# Side-chain choices for a minibinder against a CRP-like cAMP-binding protein

How does a small protein cover greasy side chains while accommodating the charges beside them? This is the problem posed by a largely helical site on the CRP-like cAMP-binding protein from Bacteroidota, where aliphatic residues lie among carboxylates and arginines.

Target sequence: MTIPPSKNNTKKYQSASEILKAKVEEHILTSGLTPIELKRNDFLIKKGQIAWDMHIVKSGALKIFVSTRKDDIILRLGYNGSWMTSFPSFLTGEPSKFNIQAIKRTSLLPISRMDFFDFINSSEETKNLWLNMLEEFAVQQLDREIDVLTRSPYERYKRLLERSPHIFQEIPNKYLASYLRMSPETLSRLKKR

Starting minibinder, 85 residues: MSEEEERRRREALEYKRQLRQVAVKMLAVYERKAARPGTDPEARRRARRISSKLRALIARLDAATENLEEFVDGFFEELYAISDS

Predicted starting complex, target first:
């Protein structure tokens, strides 16, 4: 038998998010817009600012977090291929409640809120893709809620690995450990089985 | 009932409520997707299948009155697996 094991059932249906991202990326590039660059620790969005742009991460990594008196609490992580903005602020026009900061040198393709929704509204196909993408995001947020409720560090690690295997190659361990609510030492041990 | 048993029971009930809340939110997403006229037939069928599994899971969670800690442990496995269906 020469068929690769387990790959027969792993052909990924392209999600609405992935399809829409390809279309938006093509639109950005044909419009003459160019990537923006962030150095490590540069802010894409600071708390209190309004998110006027949507971004597609082309390379690098970002953390989405809130600051407390003691620590930064990581809510989400972004890396190559992520949509990146403060979604509540982008959708409502209200100030962002959290920060978005580059973890390393990061390149992003920007699109203004106006241009983005002009593009979305230009066809029935893109409108449907946007709605499906929002549904996918809602499920992703619920997956995160499940992780927060999961008591076992091993199960949190396992689910993240299954859900987003590439994140472990793109995000430094200290940020992954914080995201998984465990010490970096614990994460290192779990990665060794 | 001892003080320790009462505390464990209260914690298990609160945990059950939190898990139920996540399942209900997830059900709402898939039910809305299944009802929306623009959803393609394949996606609609998948959303209906997932909704059915979530309704069954919630019903079993609501019916659980004994061995709550053991039931709650299995709940994660089922809820997580639904995203793969």
């Amino acid at each position: 038998m020469t068929i690769p094991p387990s790959k027969n059932n792993t052909k990924k249906y392209q999600s609405a998010s992935e399809i829409l991202k390809a279309k938006v990326e093509e639109h950005i590039l044909t419009s003459g817009l160019t990537p923006i660059e962030l150095k490590r620790n540069d802010f894409l969005i600071k708390k209190g600012q309004i998110a006027w742009d949507m971004h597609i991460v082309k390379s690098g990594a970002l953390k989405i977090f809130v600051s407390t008196r003691k620590d930064d609490i990581i809510l989400r992580l972004g890396y190559n291929g992520s949509w990146m903005t403060s979604f509540p602020s982008f959708l409502t026009g209200e100030p962002s409640k959290f920060n978005i900061q580059a973890i390393k040198r990061t390149s992003l393709l920007p699109i203004s809120r106006m241009d983005f929704f002009d593009f979305i509204n230009s066809s029935e196909e893109t409108k449907n893709l946007w709605l499906n993408m929002l549904e996918e995001f809602a499920v992703q947020q619920l997956d995160r809620e499940i992780d927060v409720l999961t008591r076992s560090p091993y199960e949190r690690y396992k689910r993240l690995l299954e859900r987003s295997p590439h994140i472990f190659q793109e995000i430094p361990n200290k940020y992954l450990a914080s995201y998984l609510r465990m010490s970096p030492e614990t994460l290192s041990r779990l990665k060794k089985r | 009932m001892s003080e320790e048993e009462e505390r464990r029971r209260r914690e298990a009930l609160e945990y059950k409520r939190q898990l139920r809340q996540v399942a209900v939110k997830m059900l709402a997403v898939y039910e809305r997707k299944a009802a929306r006229p623009g959803t393609d037939p394949e996606a609609r069928r998948r959303a209906r299948r997932i909704s059915s599994k979530l309704r069954a899971l919630i019903a079993r969670l609501d019916a659980a009155t004994e061995n709550l800690e053991e039931f709650v442990d299995g709940f994660f496995e089922e809820l997580y697996a639904i995203s793969d269906s």

All structures are predictions, and every outcome is computed from their interfaces rather than measured. Each candidate is compared with its parent, the best design so far. Substitutions are always in the binder.

## Y30→F

Q: What happens when Y30→F removes a hydroxyl from helix 1?

A: The substitution is predicted to weaken binding and is dropped. Y30 rests against target V139, but the candidate cannot be placed reliably, so the hydroxyl's role remains unexplained.

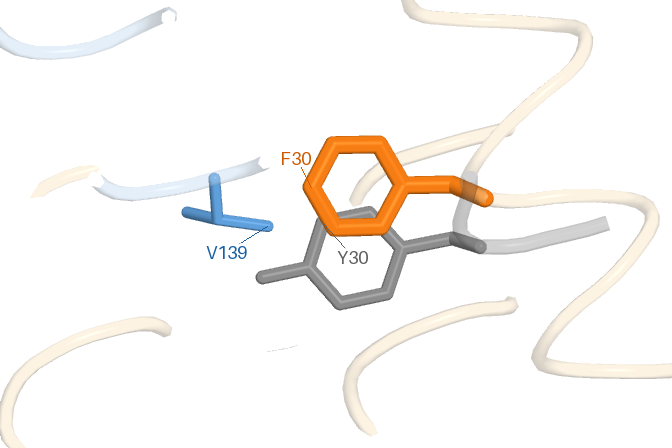
Y30→F overlaid on the parent's pose near target V139, with the old side chain gray, the new orange and target residues blue. Throughout, dashed lines are the polar contacts of just the one model drawn; the text counts only contacts that most of the models share.

## Q18→F

Q: How does an aromatic ring, Q18→F, fare in helix 1?

A: It underperforms in silico, and Q18 stays. The glutamine lies against target L149. A ring might seem a natural partner for leucine, but the candidate's pose is too uncertain to show what it does.

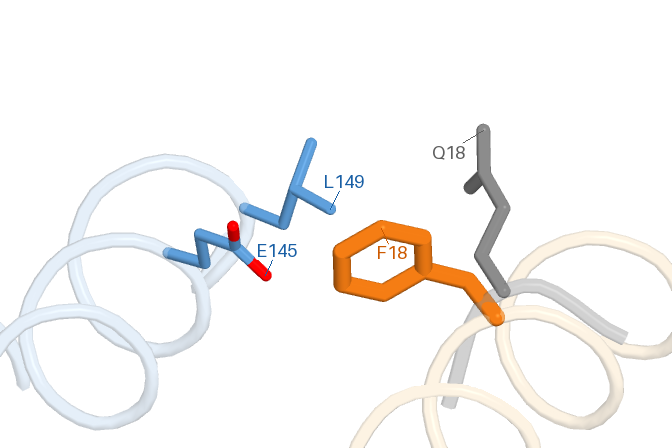
Q18→F beside target E145 and L149.

## F76→L

Q: What does trading a ring for a branched chain, F76→L, do in helix 3?

A: It is predicted to strengthen binding greatly, and the candidate becomes the parent. F76 touches target I146 and T150, while L76 also reaches L149. Elsewhere, binder V29 meets target A138 and binder D73 pairs with target R151, although Y15 loses target R151 and L19 eases away from L149. Leucine may fit this aliphatic patch better, letting the helices settle differently.

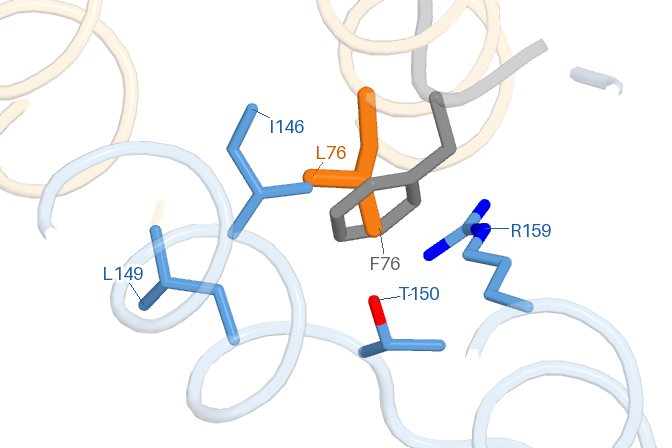
F76→L among target I146, L149, T150 and R159.

## K25→R

Q: Does K25→R, which conserves a charge in helix 1, matter?

A: The candidate underperforms in silico, so lysine remains. Both side chains lean on target L142 and form a salt bridge with E145; the contacts do not explain the difference.

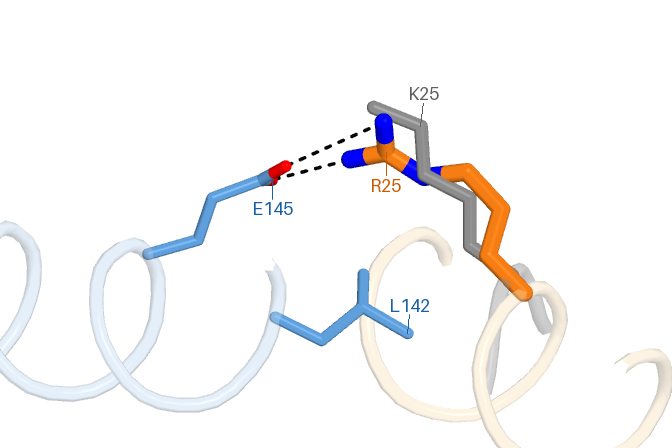
K25→R next to target L142 and E145.

## M26→N, Y30→L and Y80→I

Q: What follows from combining M26→N and Y30→L in helix 1 with Y80→I in helix 3?

A: Predicted binding weakens sharply, and the parent stands. M26 normally covers target L142, Y30 covers V139, and Y80 lies against I146 and R159. No dependable pose emerges for the candidate. Smaller side chains plausibly sacrifice nonpolar packing, but no single substitution can be blamed.

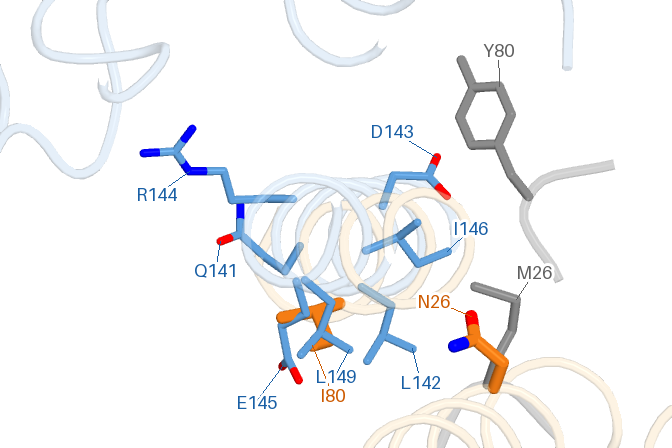
Y80→I and M26→N overlaid on the parent's pose, with target residues including L142 and I146.

## L76→P

Q: How does helix 3 respond to L76→P?

A: The candidate underperforms badly in silico and is set aside. Leucine nestles against target I146, L149 and T150, whereas proline's placement is uncertain. Lacking a backbone amide hydrogen, proline may distort the helix as well as give up that packing.

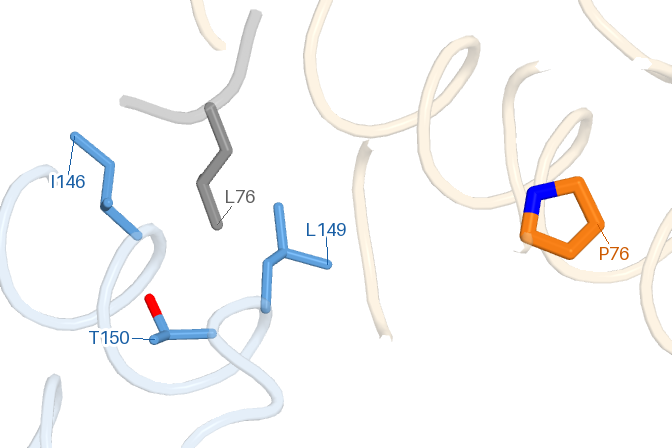
L76→P overlaid on the parent's pose at target I146, L149 and T150.

## L19→E, E77→Y and D84→K

Q: What if L19→E in helix 1 joins E77→Y and D84→K in helix 3?

A: Together they are predicted to weaken binding greatly, and the set is discarded. In the parent, L19 grazes target L149, E77 grazes R159, and D84 has no consistent partner. A carboxylate near L149 could be costly, but without a trustworthy pose this is conjecture.

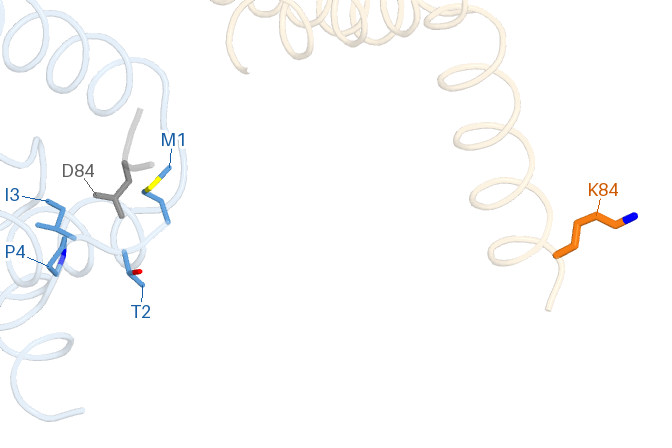
D84→K overlaid on the parent's pose, with target M1, T2, I3 and P4.

## D84→K

Q: What does the charge reversal D84→K do alone?

A: It outperforms the parent in silico and is carried forward. Unlike aspartate, lysine forms a salt bridge with target D143, a likely source of the gain. Binder L19 also regains its packing on target L149, while binder S83 loses its hydrogen bond to D143. The preceding setback therefore probably involves L19→E, E77→Y or both.

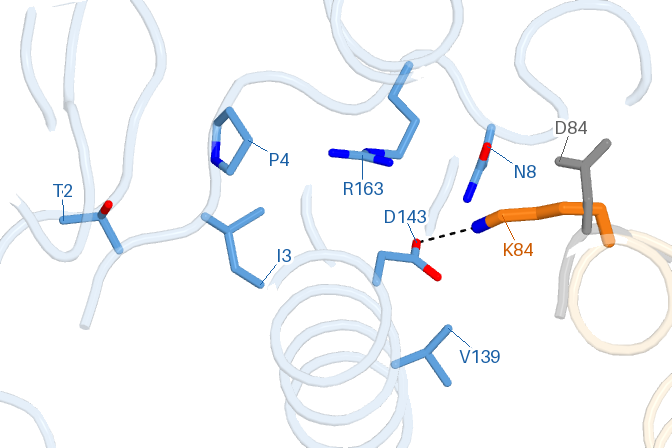
D84→K with target residues including V139, D143 and R163.

## L19→V

Q: What comes of shortening a helix 1 side chain with L19→V?

A: Predicted binding is essentially unchanged, and the parent keeps leucine. Valine only brushes target L149, while binder V22 gains contact with target L142, perhaps compensating.

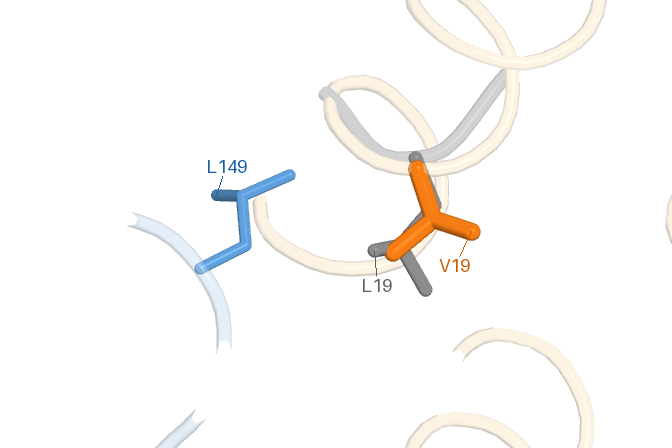
L19→V near target L149.

## R36→K

Q: How does R36→K play out in the loop after helix 1?

A: Binding is predicted to weaken, so arginine stays. Lysine preserves the hydrogen bond to target N132 and the salt bridge with E135, but not the packing against L131. Binder V29 also loses target A138, and binder K33 its hydrogen bond to N132. Arginine's longer, flat-tipped side chain may steady this end of the interface.

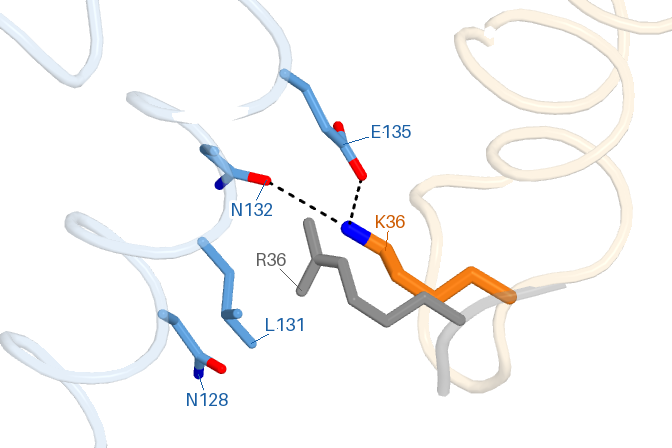
R36→K among target N128, L131, N132 and E135.

## S83→N

Q: What is the effect of an amide, S83→N, in helix 3?

A: The candidate underperforms in silico and is not kept. Asparagine hydrogen-bonds to target D143, which serine only skims, but binder K33 loses its bond to target N132. A new hydrogen bond need not be a net gain, since polar groups must shed water to make it.

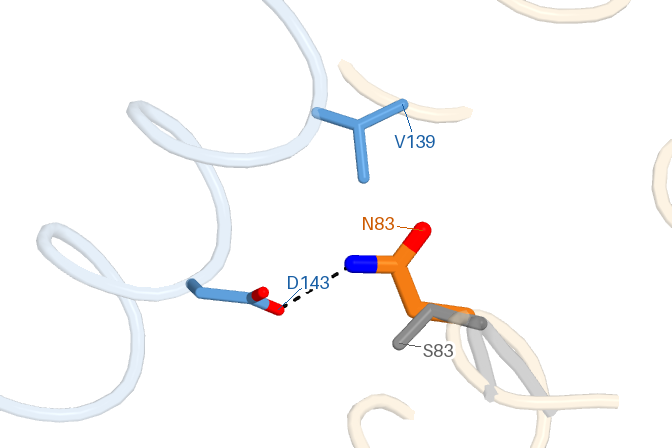
S83→N beside target V139 and D143.

## Y30→F, K33→H and K84→I

Q: Where do Y30→F and K33→H in helix 1, plus K84→I in helix 3, lead?

A: They are predicted to weaken binding substantially, leaving the parent in place. F30 still meets target V139. H33 touches and hydrogen-bonds to target E135, but lacks lysine's salt bridge there and its bond to N132. I84 gives up the bridge to target D143, although binder S83 now bonds to that residue. Lost charge pairing is a plausible cause, though its share cannot be separated from that of Y30→F.

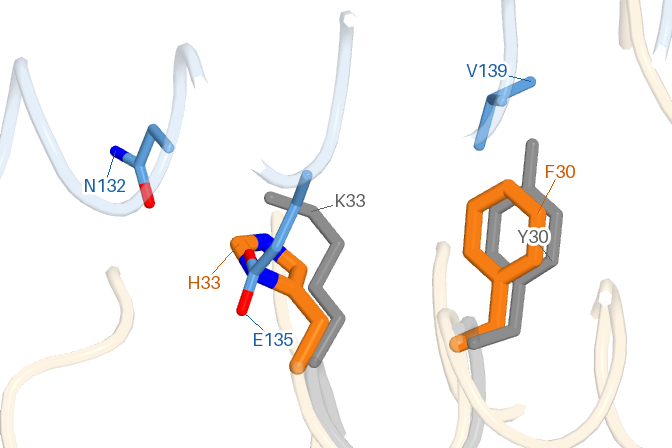
K33→H and Y30→F facing target N132, E135 and V139.

## L19→A, N67→G and E69→F

Q: How do L19→A in helix 1, N67→G in a loop and E69→F in helix 3 fare together?

A: The candidate outperforms in silico and becomes the parent. F69 lies against target R151, where glutamate has no lasting contact; aromatic faces often suit arginine's flat, charged tip. A19 scarcely reaches target L149, and position 67 has no regular partner either way. Binder S83 gains a hydrogen bond to target D143, while Y15 loses its bond to the target's L149 backbone and L76 loses T150. This comparison cannot apportion the credit.

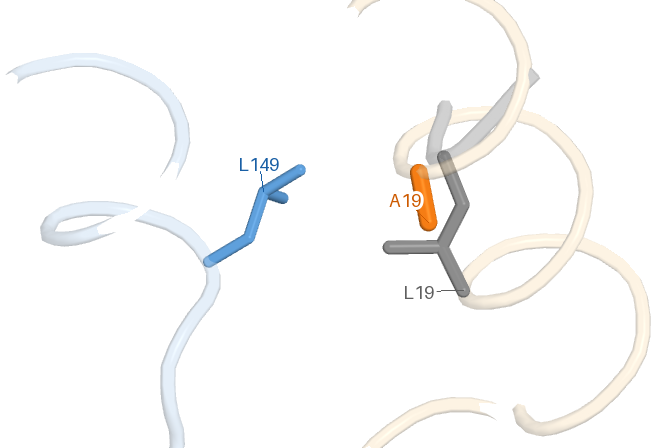
L19→A near target L149.

## A19→L

Q: What happens when A19→L restores leucine in this background?

A: The reversal is predicted to weaken binding, so alanine stays. Leucine packs against target L149 again and binder R36 gains a hydrogen bond to target N128, but binder F69 and D73 both lose target R151. Alanine thus contributes here, perhaps by leaving room for those contacts.

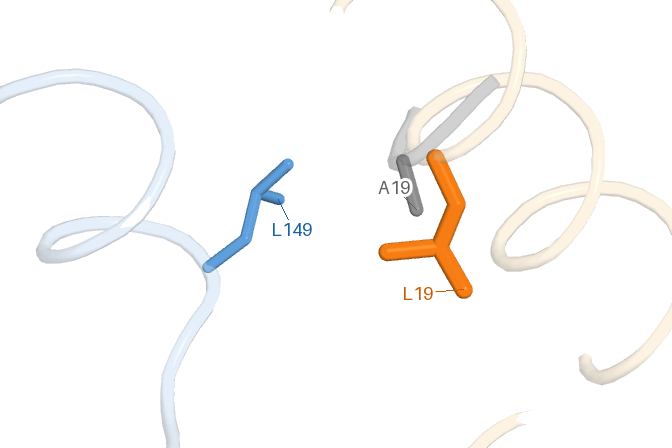
A19→L beside target L149.

## E77→R

Q: What does reversing a helix 3 charge with E77→R do?

A: The candidate is about level with the parent in silico and is not adopted. Glutamate sits near the like charge of target E155, whereas arginine packs against it and forms a salt bridge. The contacts do not explain why this brings no advantage.

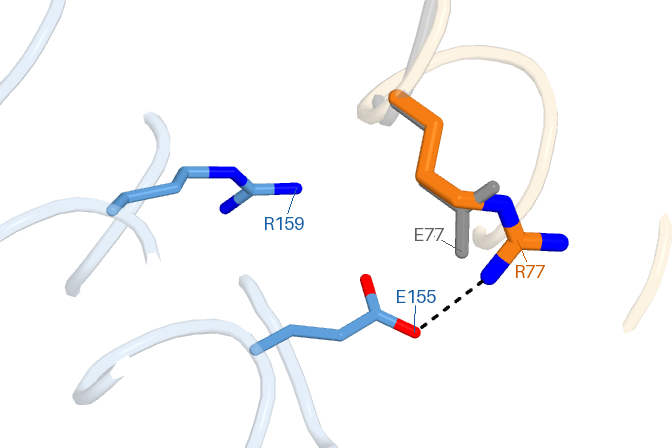
E77→R with target E155 and R159.

## The design with L19→A, N67→G, E69→F, F76→L and D84→K

The best design in the series carries these substitutions, far outperforms the start in silico and has a confidently predicted interface.

Final sequence: MSEEEERRRREALEYKRQARQVAVKMLAVYERKAARPGTDPEARRRARRISSKLRALIARLDAATEGLFEFVDGFLEELYAISKS

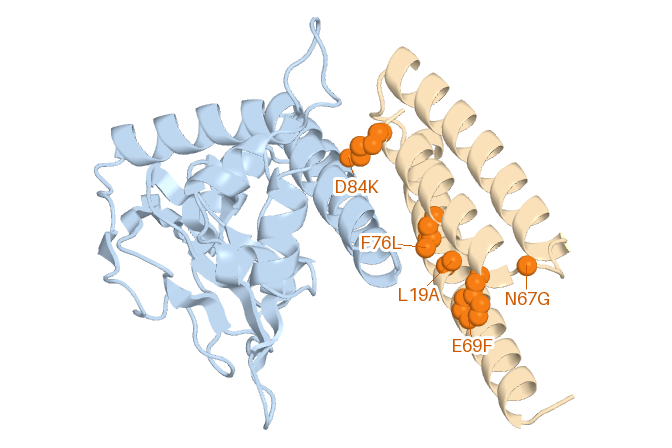
The final complex, with the target pale blue, the binder pale orange and side chains differing from the start as orange spheres.

## What this target wants

The predictions favor nonpolar cover for target V139, L142, I146 and L149, supplied by binder Y15, V22, M26, Y30, L76, L79 and Y80. Leucine is strongly preferred to phenylalanine at 76, and alanine to leucine at 19 when G67 and F69 are present.

Around this core, they favor positive side chains facing the target's acids: K25 at E145, K33 and R36 at E135, and K84 at D143. Target R151 is met by binder D73 and F69.

They disfavor proline at 76, phenylalanine at 18 or 30, asparagine at 83, and shrinking M26, Y30 and Y80 together. Even swaps that conserve charge need care: the models prefer lysine at 25 but arginine at 36.